# Interface mutations in a minibinder against a DUF3768 domain-containing protein

The starting design is an 82-residue minibinder that lays its second helix and fourth strand against the target, a DUF3768 domain-containing protein from Alphaproteobacteria.

Target sequence: MAATAYQTVEPGQADYALIGQQNDAFRKGLPEGGEGIIVQTTAIDDMGPSYVAACLAQIVAYDDFTEDNDPHGTREMGFMEIMGRKVWFKIDLYDENYKYGTSAPTDLSKTRRVLTILFPSDY

Starting design: SRLTAELELRDGVLTGDVVRRRGRRSTRLRFRLRLNRSEAEQRAIVERLREVVEARDFSAIMQVVGATQQDAADFTITLERR

Co-folded model of the target and the binder:
């Protein structure tokens, strides 16, 4: 009987789906995505403000999540092409202080998102 | 750890360049935010940033910049880790 006194619960399919909805909302600037920050690598920034604006616009519109590139449905990483160059975005989930990874990924009050725009060579 | 920062507010545009070094590793945050706020609110943001810079609290700097970005009219933020 003691063997059933504790349970270790891994993030499941329901958590992944909710994380994906929250990640979508975040990159689209909707309140259901909670708080966070959008950043870019130095290499992206060096392309200039028009290029950065093009990246941001495509990130809002992005919907090319597939089983191959998003096997858990978390919609945390995207793969785009901007003016002939491959550009990625990646959403990382931190605690409310941006210090460690979140311990409660579906709880918006305890989670802060960092969306990074990067070239593949920055990865 | 060491933290250095340059902050400037000019014509409603807040810029910053913050570097934190821990041994051989560093993190650099650069930002330019066009503020959609009153002059008094703009000064309060800068004062809060100066306070958290003086406290060498990089996480708090991220919190202020992130909150400010969410309603900025225009922004560019670069985060680099080495």

On the binder's helix, Ser59, Met62, Gln63 and Gln69 meet the target around Ile37, Ile38 and the Glu96–Tyr98 loop. On the strand, binder Ile77 pairs backbone to backbone with target Gln40 and, together with binder Phe75 and Leu79, covers target Ile37–Val39. Binder Glu80 hydrogen-bonds to target Thr42.

All structures are models, and the effects on binding are predicted from them rather than measured. Each candidate mutates the best binder so far, called the incumbent, and is compared with it.

## 1. Position 70

Mutating glutamine 70 to isoleucine gives a predicted gain and is carried forward. The glutamine, on the second helix, only grazes target Gly34, Glu35 and Gly36, and isoleucine makes no lasting contact. The contacts do not explain the gain.

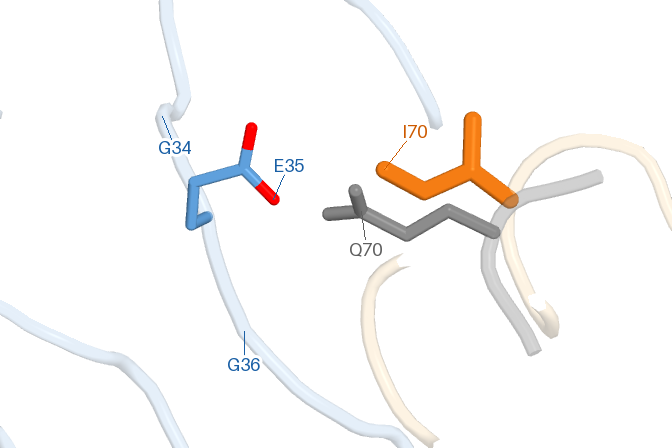
Glutamine 70 to isoleucine near target Gly34, Glu35 and Gly36, with the old side chain gray, the new one orange and target residues blue. Only one of the repeated predictions is pictured each time, with dashes for its possible hydrogen bonds; the text counts only contacts that most of the models share.

## 2. Position 75

The candidate with phenylalanine 75 to asparagine ranks lower. The aromatic ring rests against target Ile38 and Leu56, whereas the mutant cannot be placed reliably. A small polar amide is probably a poor match for these hydrophobic residues.

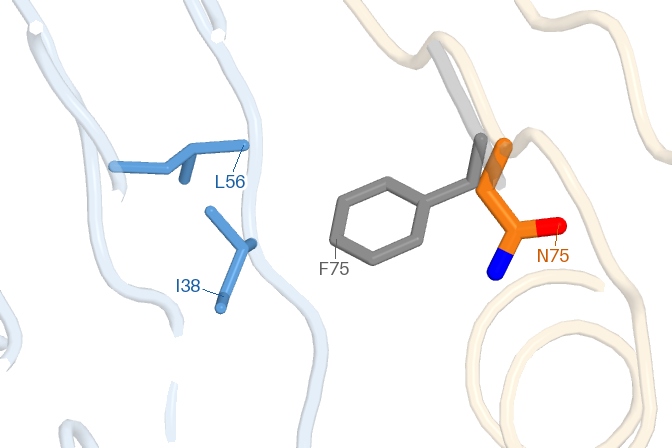
Phenylalanine 75 to asparagine, with target Ile38 and Leu56.

## 3. Positions 63, 78 and 81

Combining glutamine 63 to methionine, threonine 78 to isoleucine and arginine 81 to lysine scores far above the incumbent and replaces it. Binder Met63 stays against target Tyr98 but gives up glutamine's hydrogen bond to the target Glu96 backbone. Binder Ile78 packs against target Asp45, where threonine only skimmed the surface, and binder Lys81 turns a marginal contact with target Tyr94 into a hydrogen bond. A closer fit along the strand may be responsible, but no single mutation can be credited.

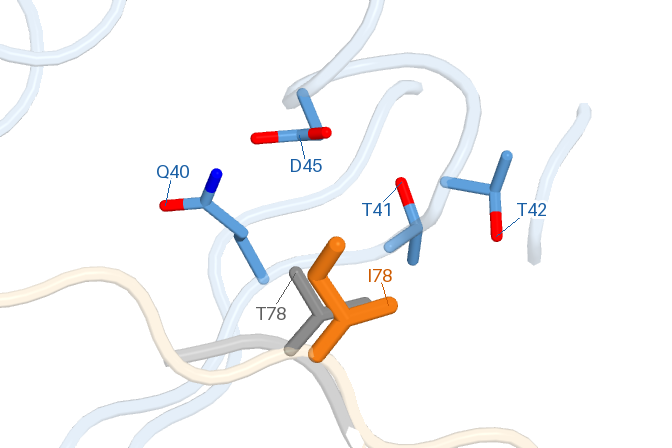
Threonine 78 to isoleucine, with target Gln40, Thr41, Thr42 and Asp45.

## 4. Positions 66, 69 and 75

Glycine 66 to proline, glutamine 69 to leucine and phenylalanine 75 to tyrosine together bring a large predicted loss. No dependable pose emerges, and any of the three could contribute. Proline may distort the helix beside target Gly36 and Ile37. Leucine cannot reproduce glutamine's hydrogen bond to the target Ile38 backbone, and tyrosine adds a hydroxyl near hydrophobic target Ile38 and Leu56.

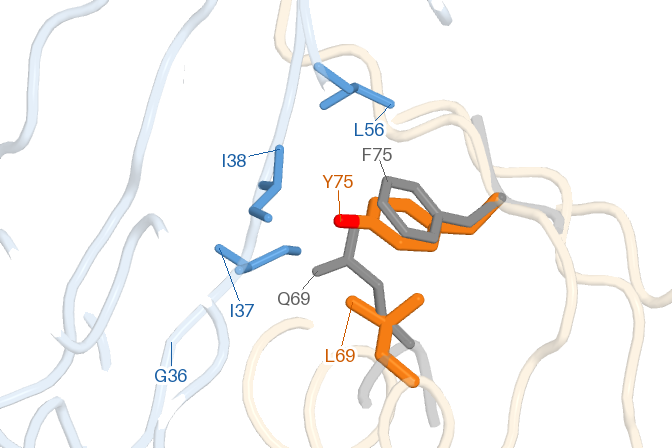
Phenylalanine 75 to tyrosine and glutamine 69 to leucine, overlaid on the incumbent's pose, with target Gly36–Ile38 and Leu56.

## 5. Positions 62, 69 and 78

With methionine 62 to lysine, glutamine 69 to aspartate and isoleucine 78 to tyrosine, the candidate ranks far lower. The original residues lie against target Tyr98, Ile38 and Asp45, respectively, while the mutant's placement is uncertain. Two new charges and a bulky ring plausibly disturb that packing, though their effects cannot be separated here.

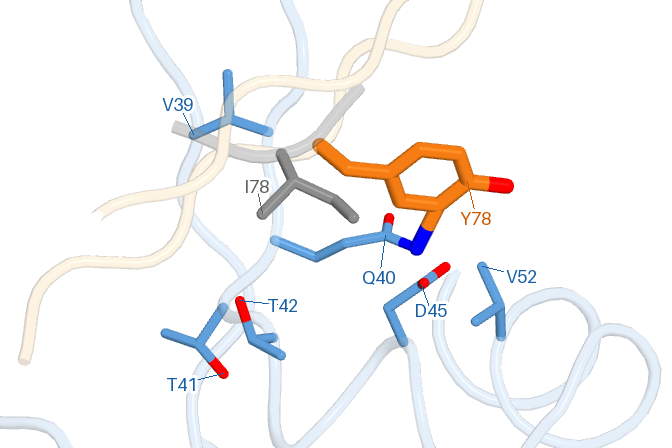
Isoleucine 78 to tyrosine, with target Val39–Thr42, Asp45 and Val52.

## 6. Positions 30, 62 and 75

Arginine 30 to glutamate, methionine 62 to histidine and phenylalanine 75 to arginine make a much poorer predicted binder. In the incumbent, Arg30 on the third strand hydrogen-bonds to target Thr42, and the other two supply nonpolar contacts with target Tyr98, Ile38 and Leu56. The mutant has no trustworthy pose. Losing the phenylalanine probably contributes, given candidate 2.

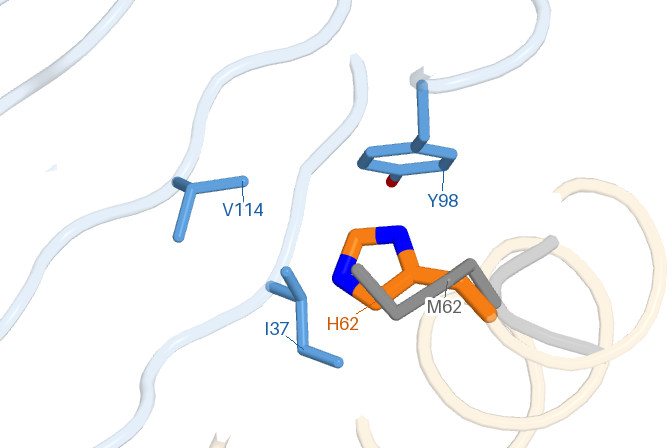
Methionine 62 to histidine, overlaid on the incumbent's pose, with target Ile37, Tyr98 and Val114.

## 7. Position 78

Isoleucine 78 to serine scores far below the incumbent. Isoleucine leans on target Asp45, and with serine the model settles on no clear arrangement. Serine may be too small to fill the space, and it generally favors strands less.

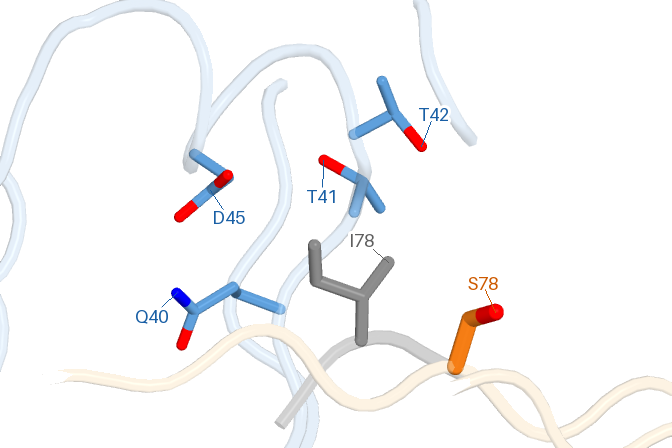
Isoleucine 78 to serine, with target Gln40–Thr42 and Asp45.

## 8. Position 78

On its own, isoleucine 78 to tyrosine causes a large predicted loss. The ring contacts target Thr41 instead of Asp45. Binder Ile77 gains a backbone hydrogen bond to target Gln40, but binder Arg30 and Glu80 both lose their bonds to target Thr42. Taken with serine, this suggests a site suited to a medium-sized, branched, nonpolar side chain.

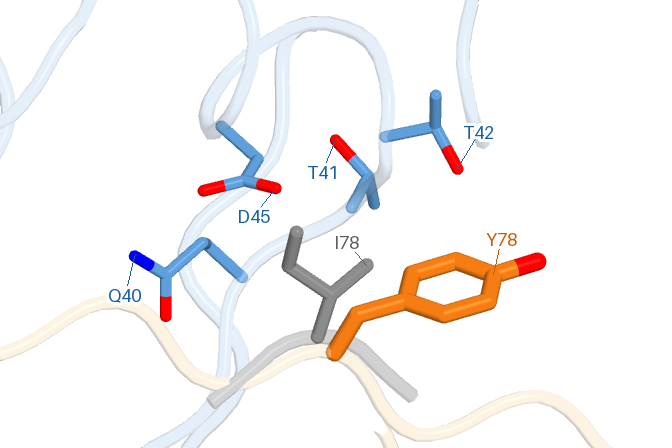
Isoleucine 78 to tyrosine, with target Gln40–Thr42 and Asp45.

## 9. Position 59

Changing serine 59 to leucine ranks far lower. Serine sits against target Asn97 and hydrogen-bonds to its backbone, while the leucine mutant cannot be positioned with confidence. The larger side chain, which lacks a hydroxyl, may fit poorly against this loop.

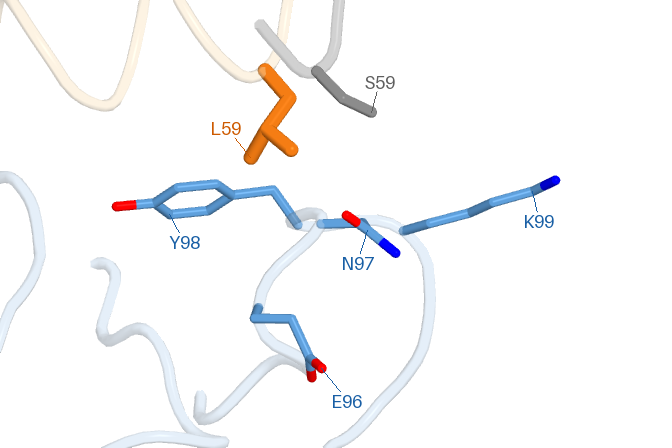
Serine 59 to leucine, with target Glu96–Lys99.

## 10. Position 73

Alanine 73 to glutamate yields a far poorer predicted binder. Neither residue, on the fourth strand, holds a consistent contact with the target, yet the binder shifts its pose. Direct contacts leave this result unexplained.

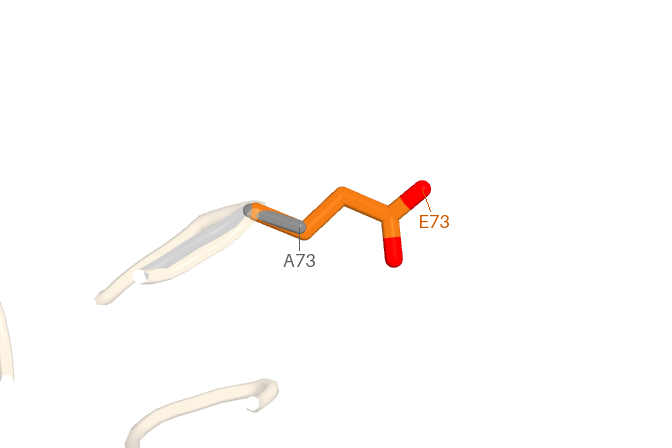
Alanine 73 to glutamate, with the old binder overlaid on the new pose and no target residue near enough to draw.

## 11. Position 81

A predicted loss follows from lysine 81 to phenylalanine. Lysine's hydrogen bond to target Tyr94 disappears, and the ring finds no stable contact in its place. A flexible side chain seems better able to reach this tyrosine.

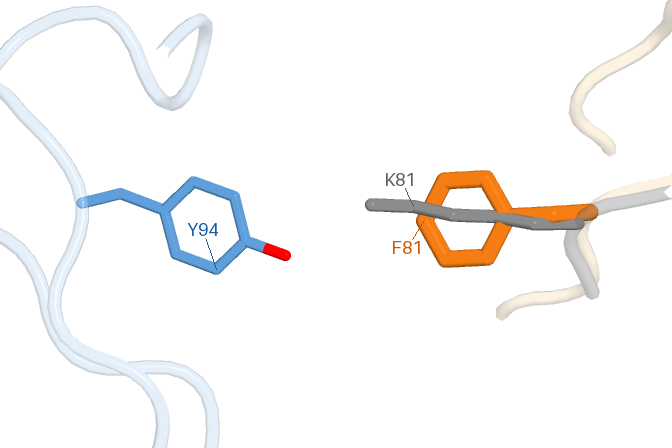
Lysine 81 to phenylalanine, with target Tyr94.

## 12. Position 80

Glutamate 80 to proline scores far below the incumbent. Glutamate hydrogen-bonds to target Thr42, and the mutant has no well-defined placement. Proline cannot make that bond and also lacks a backbone amide hydrogen, so it may disrupt the strand itself.

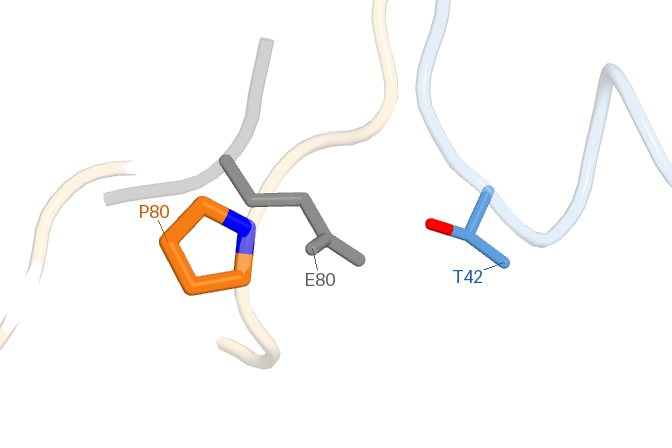
Glutamate 80 to proline, overlaid on the incumbent's pose, with target Thr42.

## 13. Position 67

The candidate with alanine 67 to arginine ranks higher and becomes the incumbent. Alanine has no persistent target contact, whereas arginine reaches from the helix to form a salt bridge with target Glu35, a likely source of the gain. Elsewhere, binder Thr76 now touches and hydrogen-bonds to target Asp45, while binder Glu80 loses its bond to target Thr42.

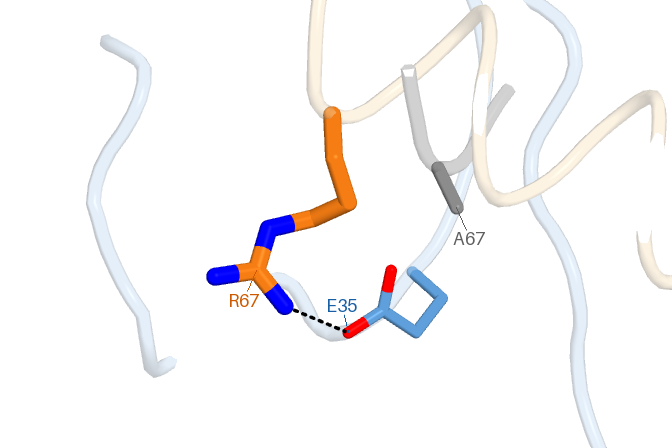
Alanine 67 to arginine, with target Glu35.

## 14. Position 59

Serine 59 to aspartate produces a large predicted loss. Aspartate keeps the contact with target Asn97 and adds one with target Lys99, and binder Glu80 regains its bond to target Thr42. These added contacts do not account for the loss, although confining a carboxylate against the loop may be costly.

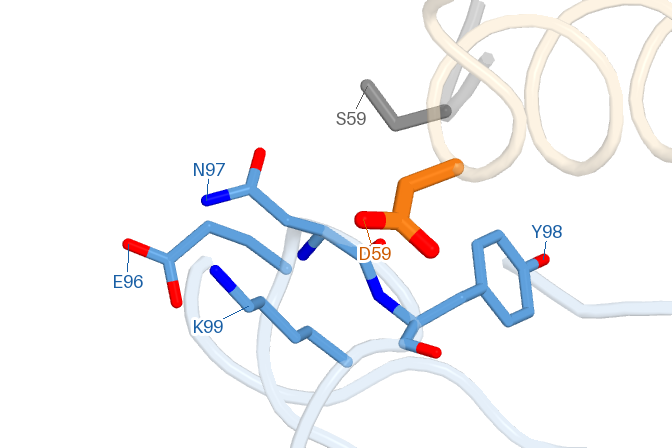
Serine 59 to aspartate, with target Glu96–Lys99.

## 15. Position 76

Threonine 76 to serine makes a better predicted binder and is retained. Both residues hydrogen-bond to target Asp45, but only threonine also presses against it. Removing the methyl group may ease crowding beside the carboxylate while preserving the bond.

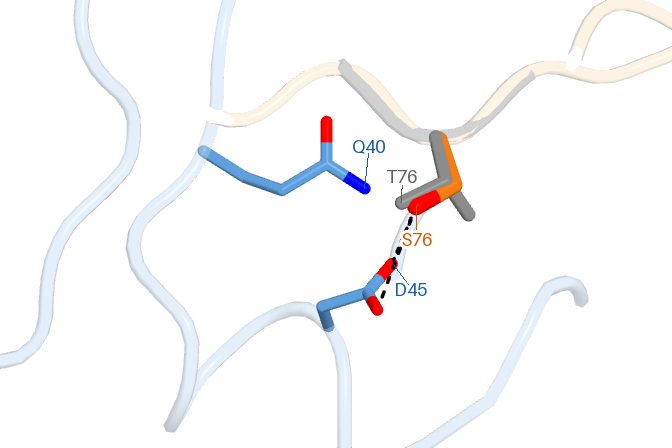
Threonine 76 to serine, with target Gln40 and Asp45.

## 16. Positions 59, 79 and 81

Together, serine 59 to histidine, leucine 79 to methionine and lysine 81 to isoleucine score below the incumbent. Histidine keeps the contact with target Asn97, adds a hydrogen bond to it and touches target Tyr98, whose backbone gains a bond from binder Arg20. Like the residues they replace, methionine meets target Val39 and Val114, and isoleucine meets target Tyr94. The contacts offer no clear cause, and no one mutation can be blamed.

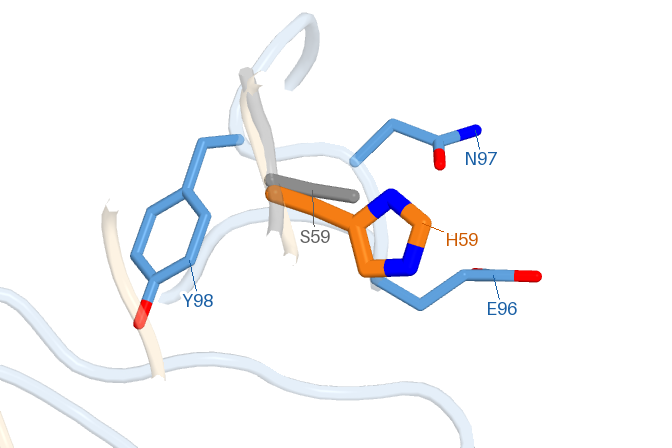
Serine 59 to histidine, with target Glu96, Asn97 and Tyr98.

## The resulting design and what the predictions favor

Candidate 15 is the best overall and ranks far above the start. It carries Met63, Arg67, Ile70, Ser76, Ile78 and Lys81, and its interface is modelled with confidence.

Final design: SRLTAELELRDGVLTGDVVRRRGRRSTRLRFRLRLNRSEAEQRAIVERLREVVEARDFSAIMMVVGRTQIDAADFSIILEKR

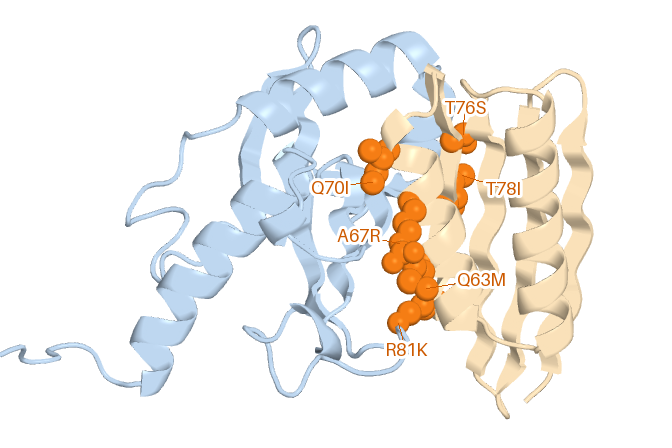
The final complex, with the target pale blue, the binder pale orange and side chains that differ from the start as orange spheres.

The predictions favor a binder strand that pairs with the backbone of target Gln40 and presents hydrophobic side chains: Phe75 toward target Ile38 and Leu56, and Ile77 and Leu79 across target Ile37, Val39 and Val114. Target Asp45 is best served by a small hydroxyl at binder position 76 and isoleucine at 78, and target Tyr94 by a flexible lysine at 81.

On the binder's helix, the favored design places a small, neutral serine at 59 against target Asn97, methionine at 62 against target Ile37 and Tyr98, a positive charge at 67 for target Glu35, and a glutamine amide at 69 for the target Ile38 backbone. The evidence for positions 62, 69 and 79 comes only from modelled contacts and combined mutations, and 77 is never varied.

The predictions disfavor replacing binder Phe75 with a polar residue, as well as larger or charged residues at 59, serine or tyrosine at 78, glutamate at 73, proline at 80 and phenylalanine at 81.